Antibody Fv design against a nuclear transport factor 2 family protein

The target is a nuclear transport factor 2 family protein from Nocardiopsis, possibly a single domain of it.

Target sequence: MPQSPGGPPPPPTSASVSSIGVEHALLSYLYLDRGDPDGYASLVDGAARFEHPGFPVAFGSEEAAALVLKCYGSSGIHRPRRVVAADGDVVVTGVLTRRAGGGDDQEFADLFAITEHGLLSSWRRYHRPTG

Starting Fv: VH: DVQLQESGPSLVKPSQTLSLTCSVTGDSIRLYRLSWIRKFPGNRLEYMGFVLSLGSTGYNPSLKSRISITRDTSKNQYYLDLNSVTTEDTATYYCANFMPKYWGQGTLVTVSA VL: DIVLTQSPATLSVTPGNSVSLSCRASQSINKNLHWYQQKSHESPRLLIKYASTSLSGIPSRFSGSGSGTDFTLSINSVETEDFGMYFCQQSYLMIKTFGGGTKLEIK

Predicted structure:
């Protein structure tokens, strides 16, 4: 949805839920980069399913937070560039700026699904292969 | 390490607007979701509404025509305005951050003539 | 709107005995149910998150269980510092609701 300067936000509807989902997806990077599993888990639905290649599927908000922090916690700073939301999906693209000695910066795309109540219900990370 | 503190008048007359401030220390409020919650005499808790990190708000339908939650990121503060109060709005008012869950100490507001 | 019904409203217990507090949701909320303790003149204190996960620093005698619509907070071997109000809260919706509370008092 384009931002409407000067207009009030619409009443709670599918668009309002989508906006809440976008806020949760973006805030997830702040909690992730800070190493805050409780903050991260608070954004995730209790019946969520998070997955990442090479790891067991994480079920529920606490396992989801643990998985994402294990994969990308303390690995650098996530810098979102674009976000697109439609039909219960939120896609974020950006760059993970690695710590010194941690390798090159990594372009990423995250596909989140959100519940009808704005909580994150699934996550998949895609990245440009580096070799 | 995040602390929240409510402030505002302890007495408000009926039909006036109740205005409270929540001051946050220990972190920037751009990183927080903030809720206002009140506790009535008799120990009943009511969730009033929230404001998210980018400014989106949501309000309890029972209060929707009377409530406004705003923020000022330069002052690291959140605000509650509740219009047209009656004696039934007498309660202890809390600001709180959900997950991690931090609560202010609460401020009692009495609505009486 | 999600209604949380807590029972019993009041629970009188002799210290050393164990109790269970019930919270029932008007619709399934999965595990999005949290338990708070509030003592006189204090702010609520989160004890259990997501039905069964204890917060750091919470005594092990507190435990939570349940999913869907039926949830239980258990206190094994109640101590005198445990009396006060206990509330459940749902986070399934963005507008939270609280149960009516259970008052735990010393018999």

The site is mostly helical, covering parts of target S16–Y31 and D38–L43 along with S61 and E62. It extends to loop residues V44–A47 and H117 and strand residue L119. Numbering is sequential along each chain, not by an antibody scheme. All structures are computed, and every statement about binding rests on a prediction of the interface, not a measurement. Each variant is compared with the parent sequence, the best design so far.

1. Light-chain Y50T, in CDR-L2, is expected to leave binding about the same. The tyrosine hydrogen-bonds to the backbone of target A41 and packs against S61, while threonine only grazes S61 and E62. Light-chain T53 loses its hydrogen bond to target E62, but light-chain M94 gains contact with target H117, perhaps compensating. The parent sequence stays.

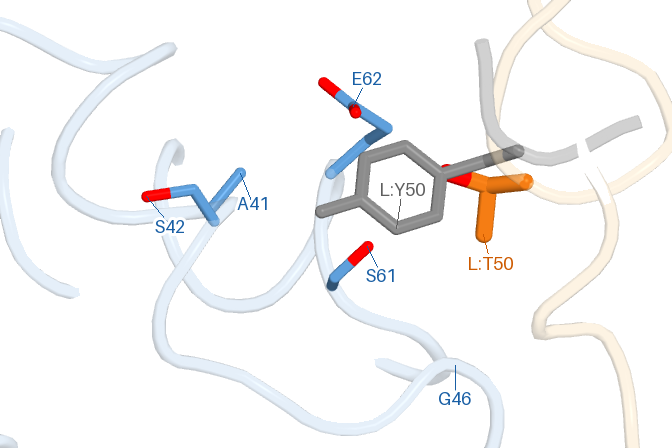
Light-chain Y50T near target A41, S61 and E62, with the old side chain gray, the new one orange and target residues blue. Here and below, any dashes link polar atoms that lie close in one sampled model; the text follows the consensus of the predictions, so the two can differ.

2. With light-chain L93E, in CDR-L3, the Fv is expected to be a stronger binder. Both leucine and glutamate rest against target H117, so the contacts do not explain the gain, though a carboxylate may suit the polar imidazole better. This variant becomes the parent sequence.

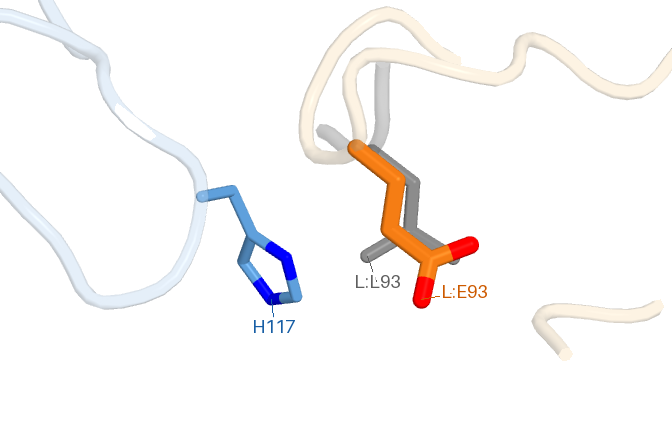
Light-chain L93E beside target H117.

3. Heavy-chain L52R, in CDR-H2, is expected to give a much weaker binder. Leucine lies against target I20 and E23, whereas the arginine variant cannot be placed reliably on the target. A long, charged side chain probably fits this spot poorly, despite the nearby glutamate. Leucine stays.

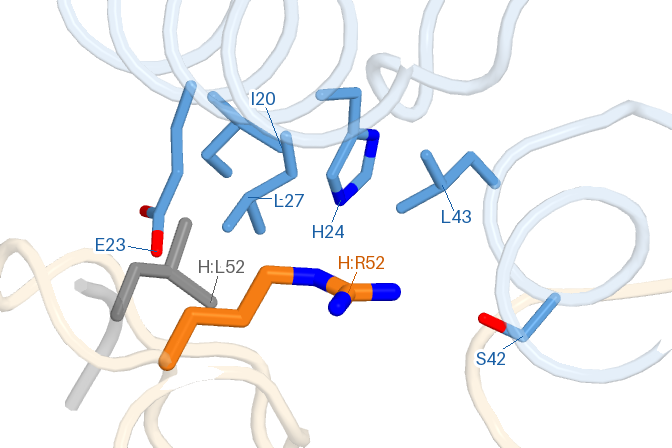
Heavy-chain L52R with target I20, E23, H24 and L27.

4. Light-chain N32Y, in CDR-L1, makes for a weaker predicted binder. Asparagine hydrogen-bonds to target D45 and the G46 backbone, while tyrosine merely brushes D45. Light-chain contacts with target A47, S61 and E62 also go, suggesting that the ring is too bulky here. The replacement is dropped.

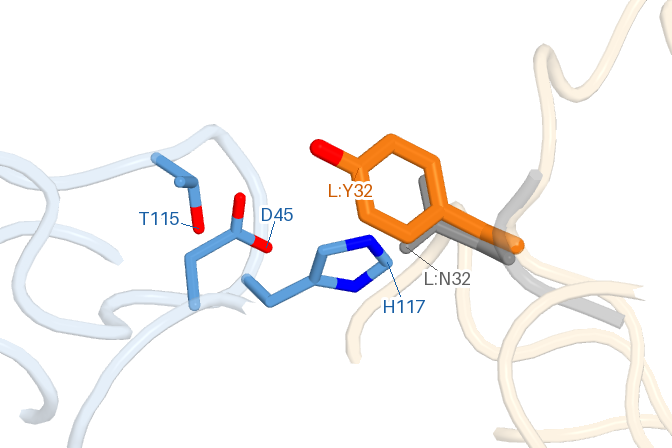
Light-chain N32Y near target D45 and H117, with the old binder laid onto the new pose.

5. The heavy-chain D27Q variant, changed in CDR-H1, is expected to be a far weaker binder. Aspartate forms a salt bridge with target R34, which neutral glutamine hardly reaches. A backbone hydrogen bond between heavy-chain S56 and target E23 is also lost. The charge pair seems important, and aspartate stays.

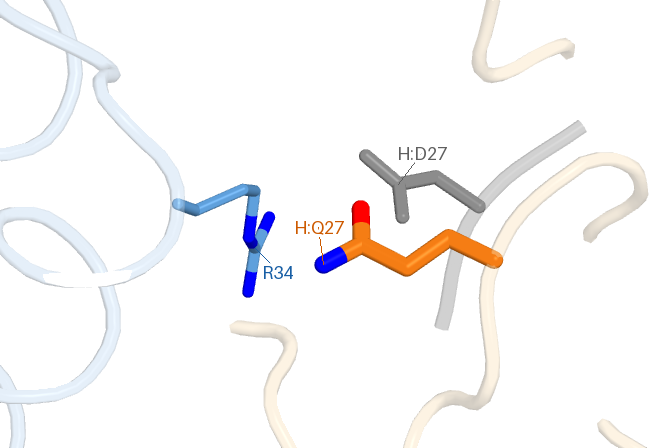
Heavy-chain D27Q beside target R34.

6. Heavy-chain Y32L, in CDR-H1, brings no clear change in predicted binding. The tyrosine only skims target Y31 and leucine makes no lasting contact, so there seems little to lose. Heavy-chain R33 gains a hydrogen bond to target Y31 and heavy-chain Y59 meets target P12, without net benefit. The parent sequence is unchanged.

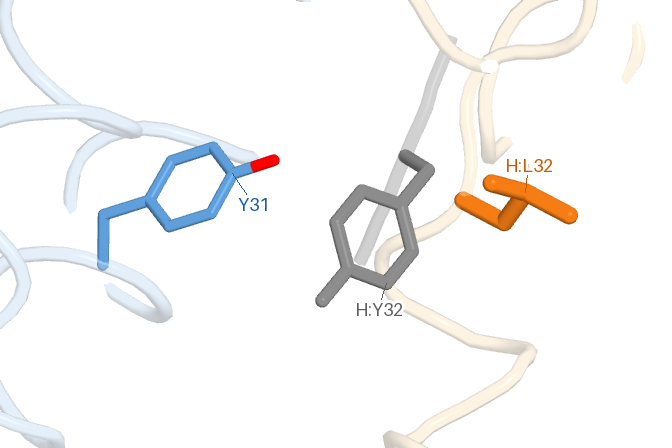
Heavy-chain Y32L near target Y31.

7. For heavy-chain L31P, in CDR-H1, a much weaker binder is expected. Leucine packs against target L30 and makes a backbone hydrogen bond with target Y31; proline keeps neither. Salt bridges to target R34 and E62 and the heavy-chain S56 backbone bond to target E23 also disappear. Proline, rigid and lacking an amide hydrogen, may distort the loop. Leucine stays.

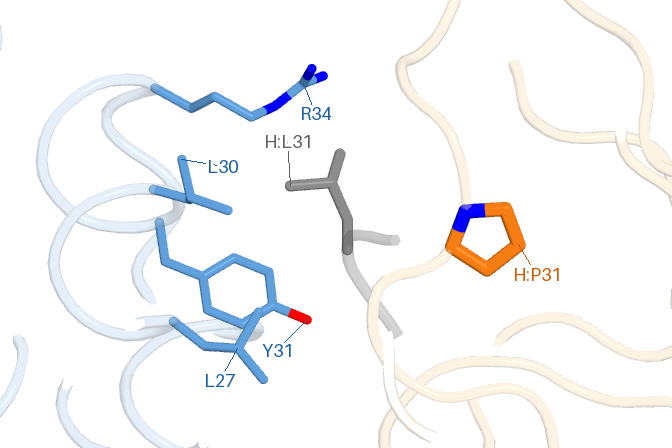
Heavy-chain L31P with target L27, L30, Y31 and R34.

8. Light-chain Y92R, in CDR-L3, is expected to yield a stronger binder. Tyrosine packs against target H117, while arginine only lightly touches D45, H117 and L119, and light-chain K49 loses its salt bridge to target E62. These contacts do not account for the gain, although positive charge near D45 may help. Arginine joins E93 in the parent sequence.

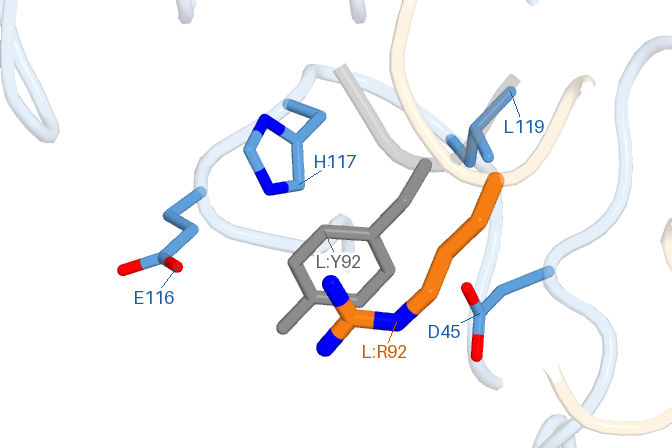
Light-chain Y92R with target D45, E116, H117 and L119.

9. After heavy-chain I29L, in CDR-H1, the Fv is expected to bind about as well as before. Neither residue stays in contact with the target, and exchanging similar hydrophobic side chains probably preserves the loop. The replacement is not kept.

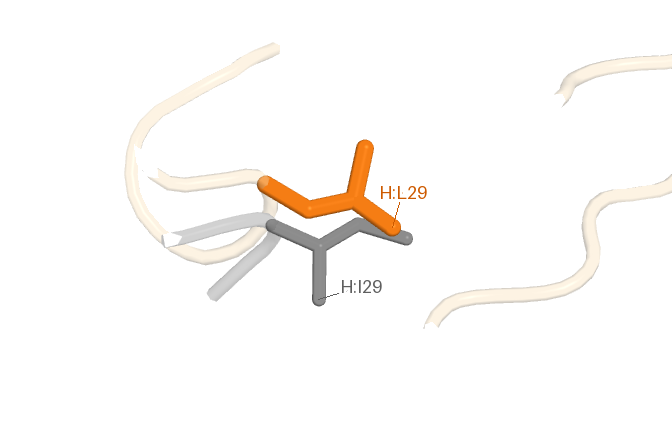
Heavy-chain I29L, with no target residue close enough to be drawn.

10. Heavy-chain F50H, in CDR-H2, is expected to be a far weaker binder. Phenylalanine just reaches target I20, while the smaller, polar histidine has no stable contact. New contacts from heavy-chain M99 to target S42 and heavy-chain K101 to target D38 do not compensate. So light a lost contact hardly explains the drop; phenylalanine may also support the binder's own structure. It stays.

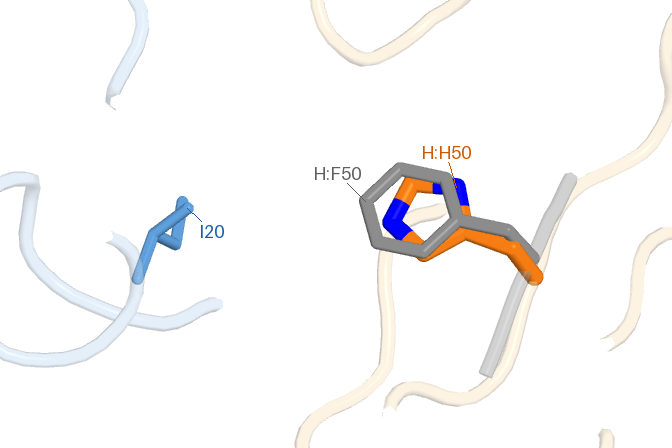
Heavy-chain F50H near target I20.

11. A stronger binder is expected from light-chain N30Y, in CDR-L1. Asparagine scarcely meets target G46 and A47, whereas tyrosine packs against both, plausibly because these small residues leave room for a flat ring. Heavy-chain R33 and F98 gain packing with target Y31 and D38, respectively, and light-chain N32 hydrogen-bonds to target S61, though light-chain M94 leaves target I20. Tyrosine enters the parent sequence.

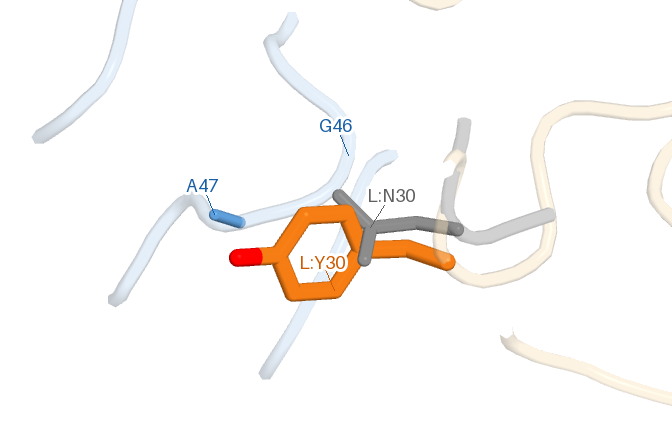
Light-chain N30Y beside target G46 and A47.

12. Light-chain Y50R, in CDR-L2, is expected to make a much weaker binder. Tyrosine now spans target A41, S61 and E62, while arginine engages only E62, through packing and a salt bridge. Heavy-chain F98 loses target D38 and G39, and light-chain N32 loses target S61. Since threonine is tolerated in an earlier parent sequence, arginine's length or charge may matter more than the missing ring. Tyrosine stays.

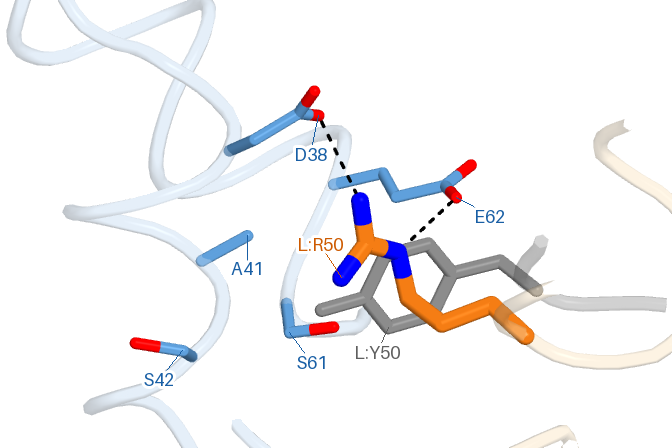
Light-chain Y50R with target D38, A41, S61 and E62.

13. With light-chain R92L, in CDR-L3, predicted binding is far weaker. In the current parent sequence, arginine packs against target D45 and forms a salt bridge with it. Leucine only grazes D45, G46 and L119, and heavy-chain R33 loses its hold on target Y31. The missing charge is a likely cause, and arginine stays.

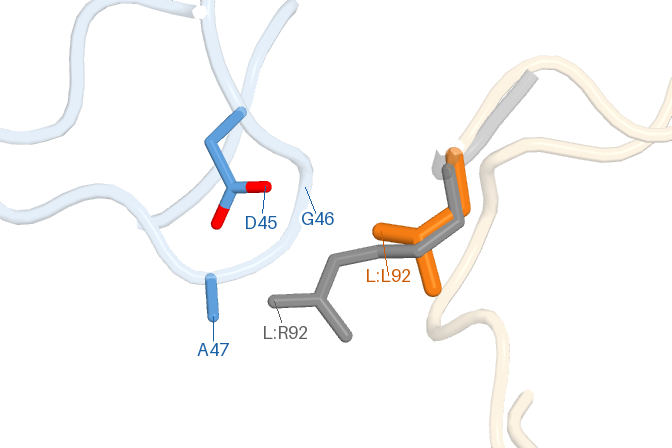
Light-chain R92L with target D45, G46 and A47.

14. Light-chain R92Y, which restores the starting residue, is expected to be a much weaker binder. The salt bridge to target D45 gives way to faint contact with D45 and L119, and heavy-chain R33 loses target L27 and Y31. Tyrosine and leucine both trail arginine, which points to charge over bulk. The parent sequence stays.

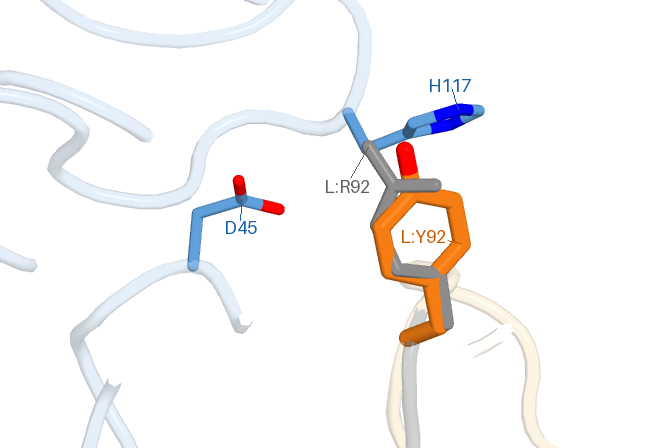
Light-chain R92Y near target D45 and H117, with the old binder laid onto the new pose.

The best design carries light-chain N30Y, Y92R and L93E. Its interface is modelled with confidence, and it is expected to be a much stronger binder than the starting Fv.

Final Fv: VH: DVQLQESGPSLVKPSQTLSLTCSVTGDSIRLYRLSWIRKFPGNRLEYMGFVLSLGSTGYNPSLKSRISITRDTSKNQYYLDLNSVTTEDTATYYCANFMPKYWGQGTLVTVSA VL: DIVLTQSPATLSVTPGNSVSLSCRASQSIYKNLHWYQQKSHESPRLLIKYASTSLSGIPSRFSGSGSGTDFTLSINSVETEDFGMYFCQQSREMIKTFGGGTKLEIK

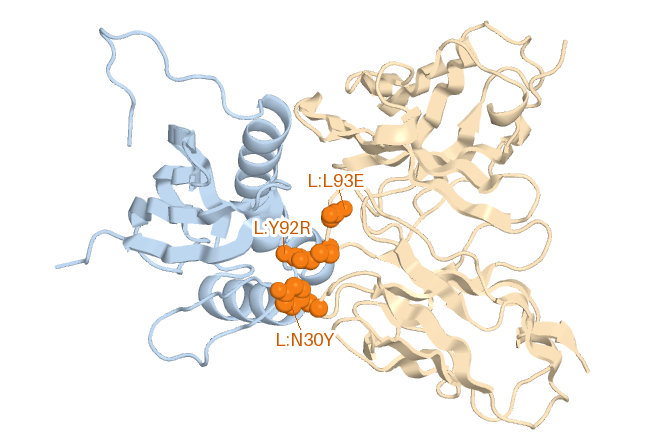
The final complex, with the target pale blue, the binder pale orange and side chains that differ from the start as orange spheres.

On the heavy chain, the predictions favor hydrophobic F50 and L52 against target I20, with the S53–S56 backbone hydrogen-bonding to target E23. Heavy-chain R33 reaches target L27, Y31 and S42, and heavy-chain F98 covers target D38, G39 and S42, though neither is varied. Heavy-chain D27 and L31 are worth keeping, even without firm contacts in the final model.

On the light chain, the predictions favor an aromatic ring at 30 over target G46 and A47, a small polar residue at 32, arginine at 92 facing target D45, and glutamate at 93 beside target H117. Tyrosine at 50 suits target A41, S61 and E62.

They disfavor arginine at heavy-chain 52 or light-chain 50, even with a target glutamate nearby. They also count against proline at heavy-chain 31, histidine at heavy-chain 50, tyrosine at light-chain 32, and removing the charge at heavy-chain 27 or light-chain 92.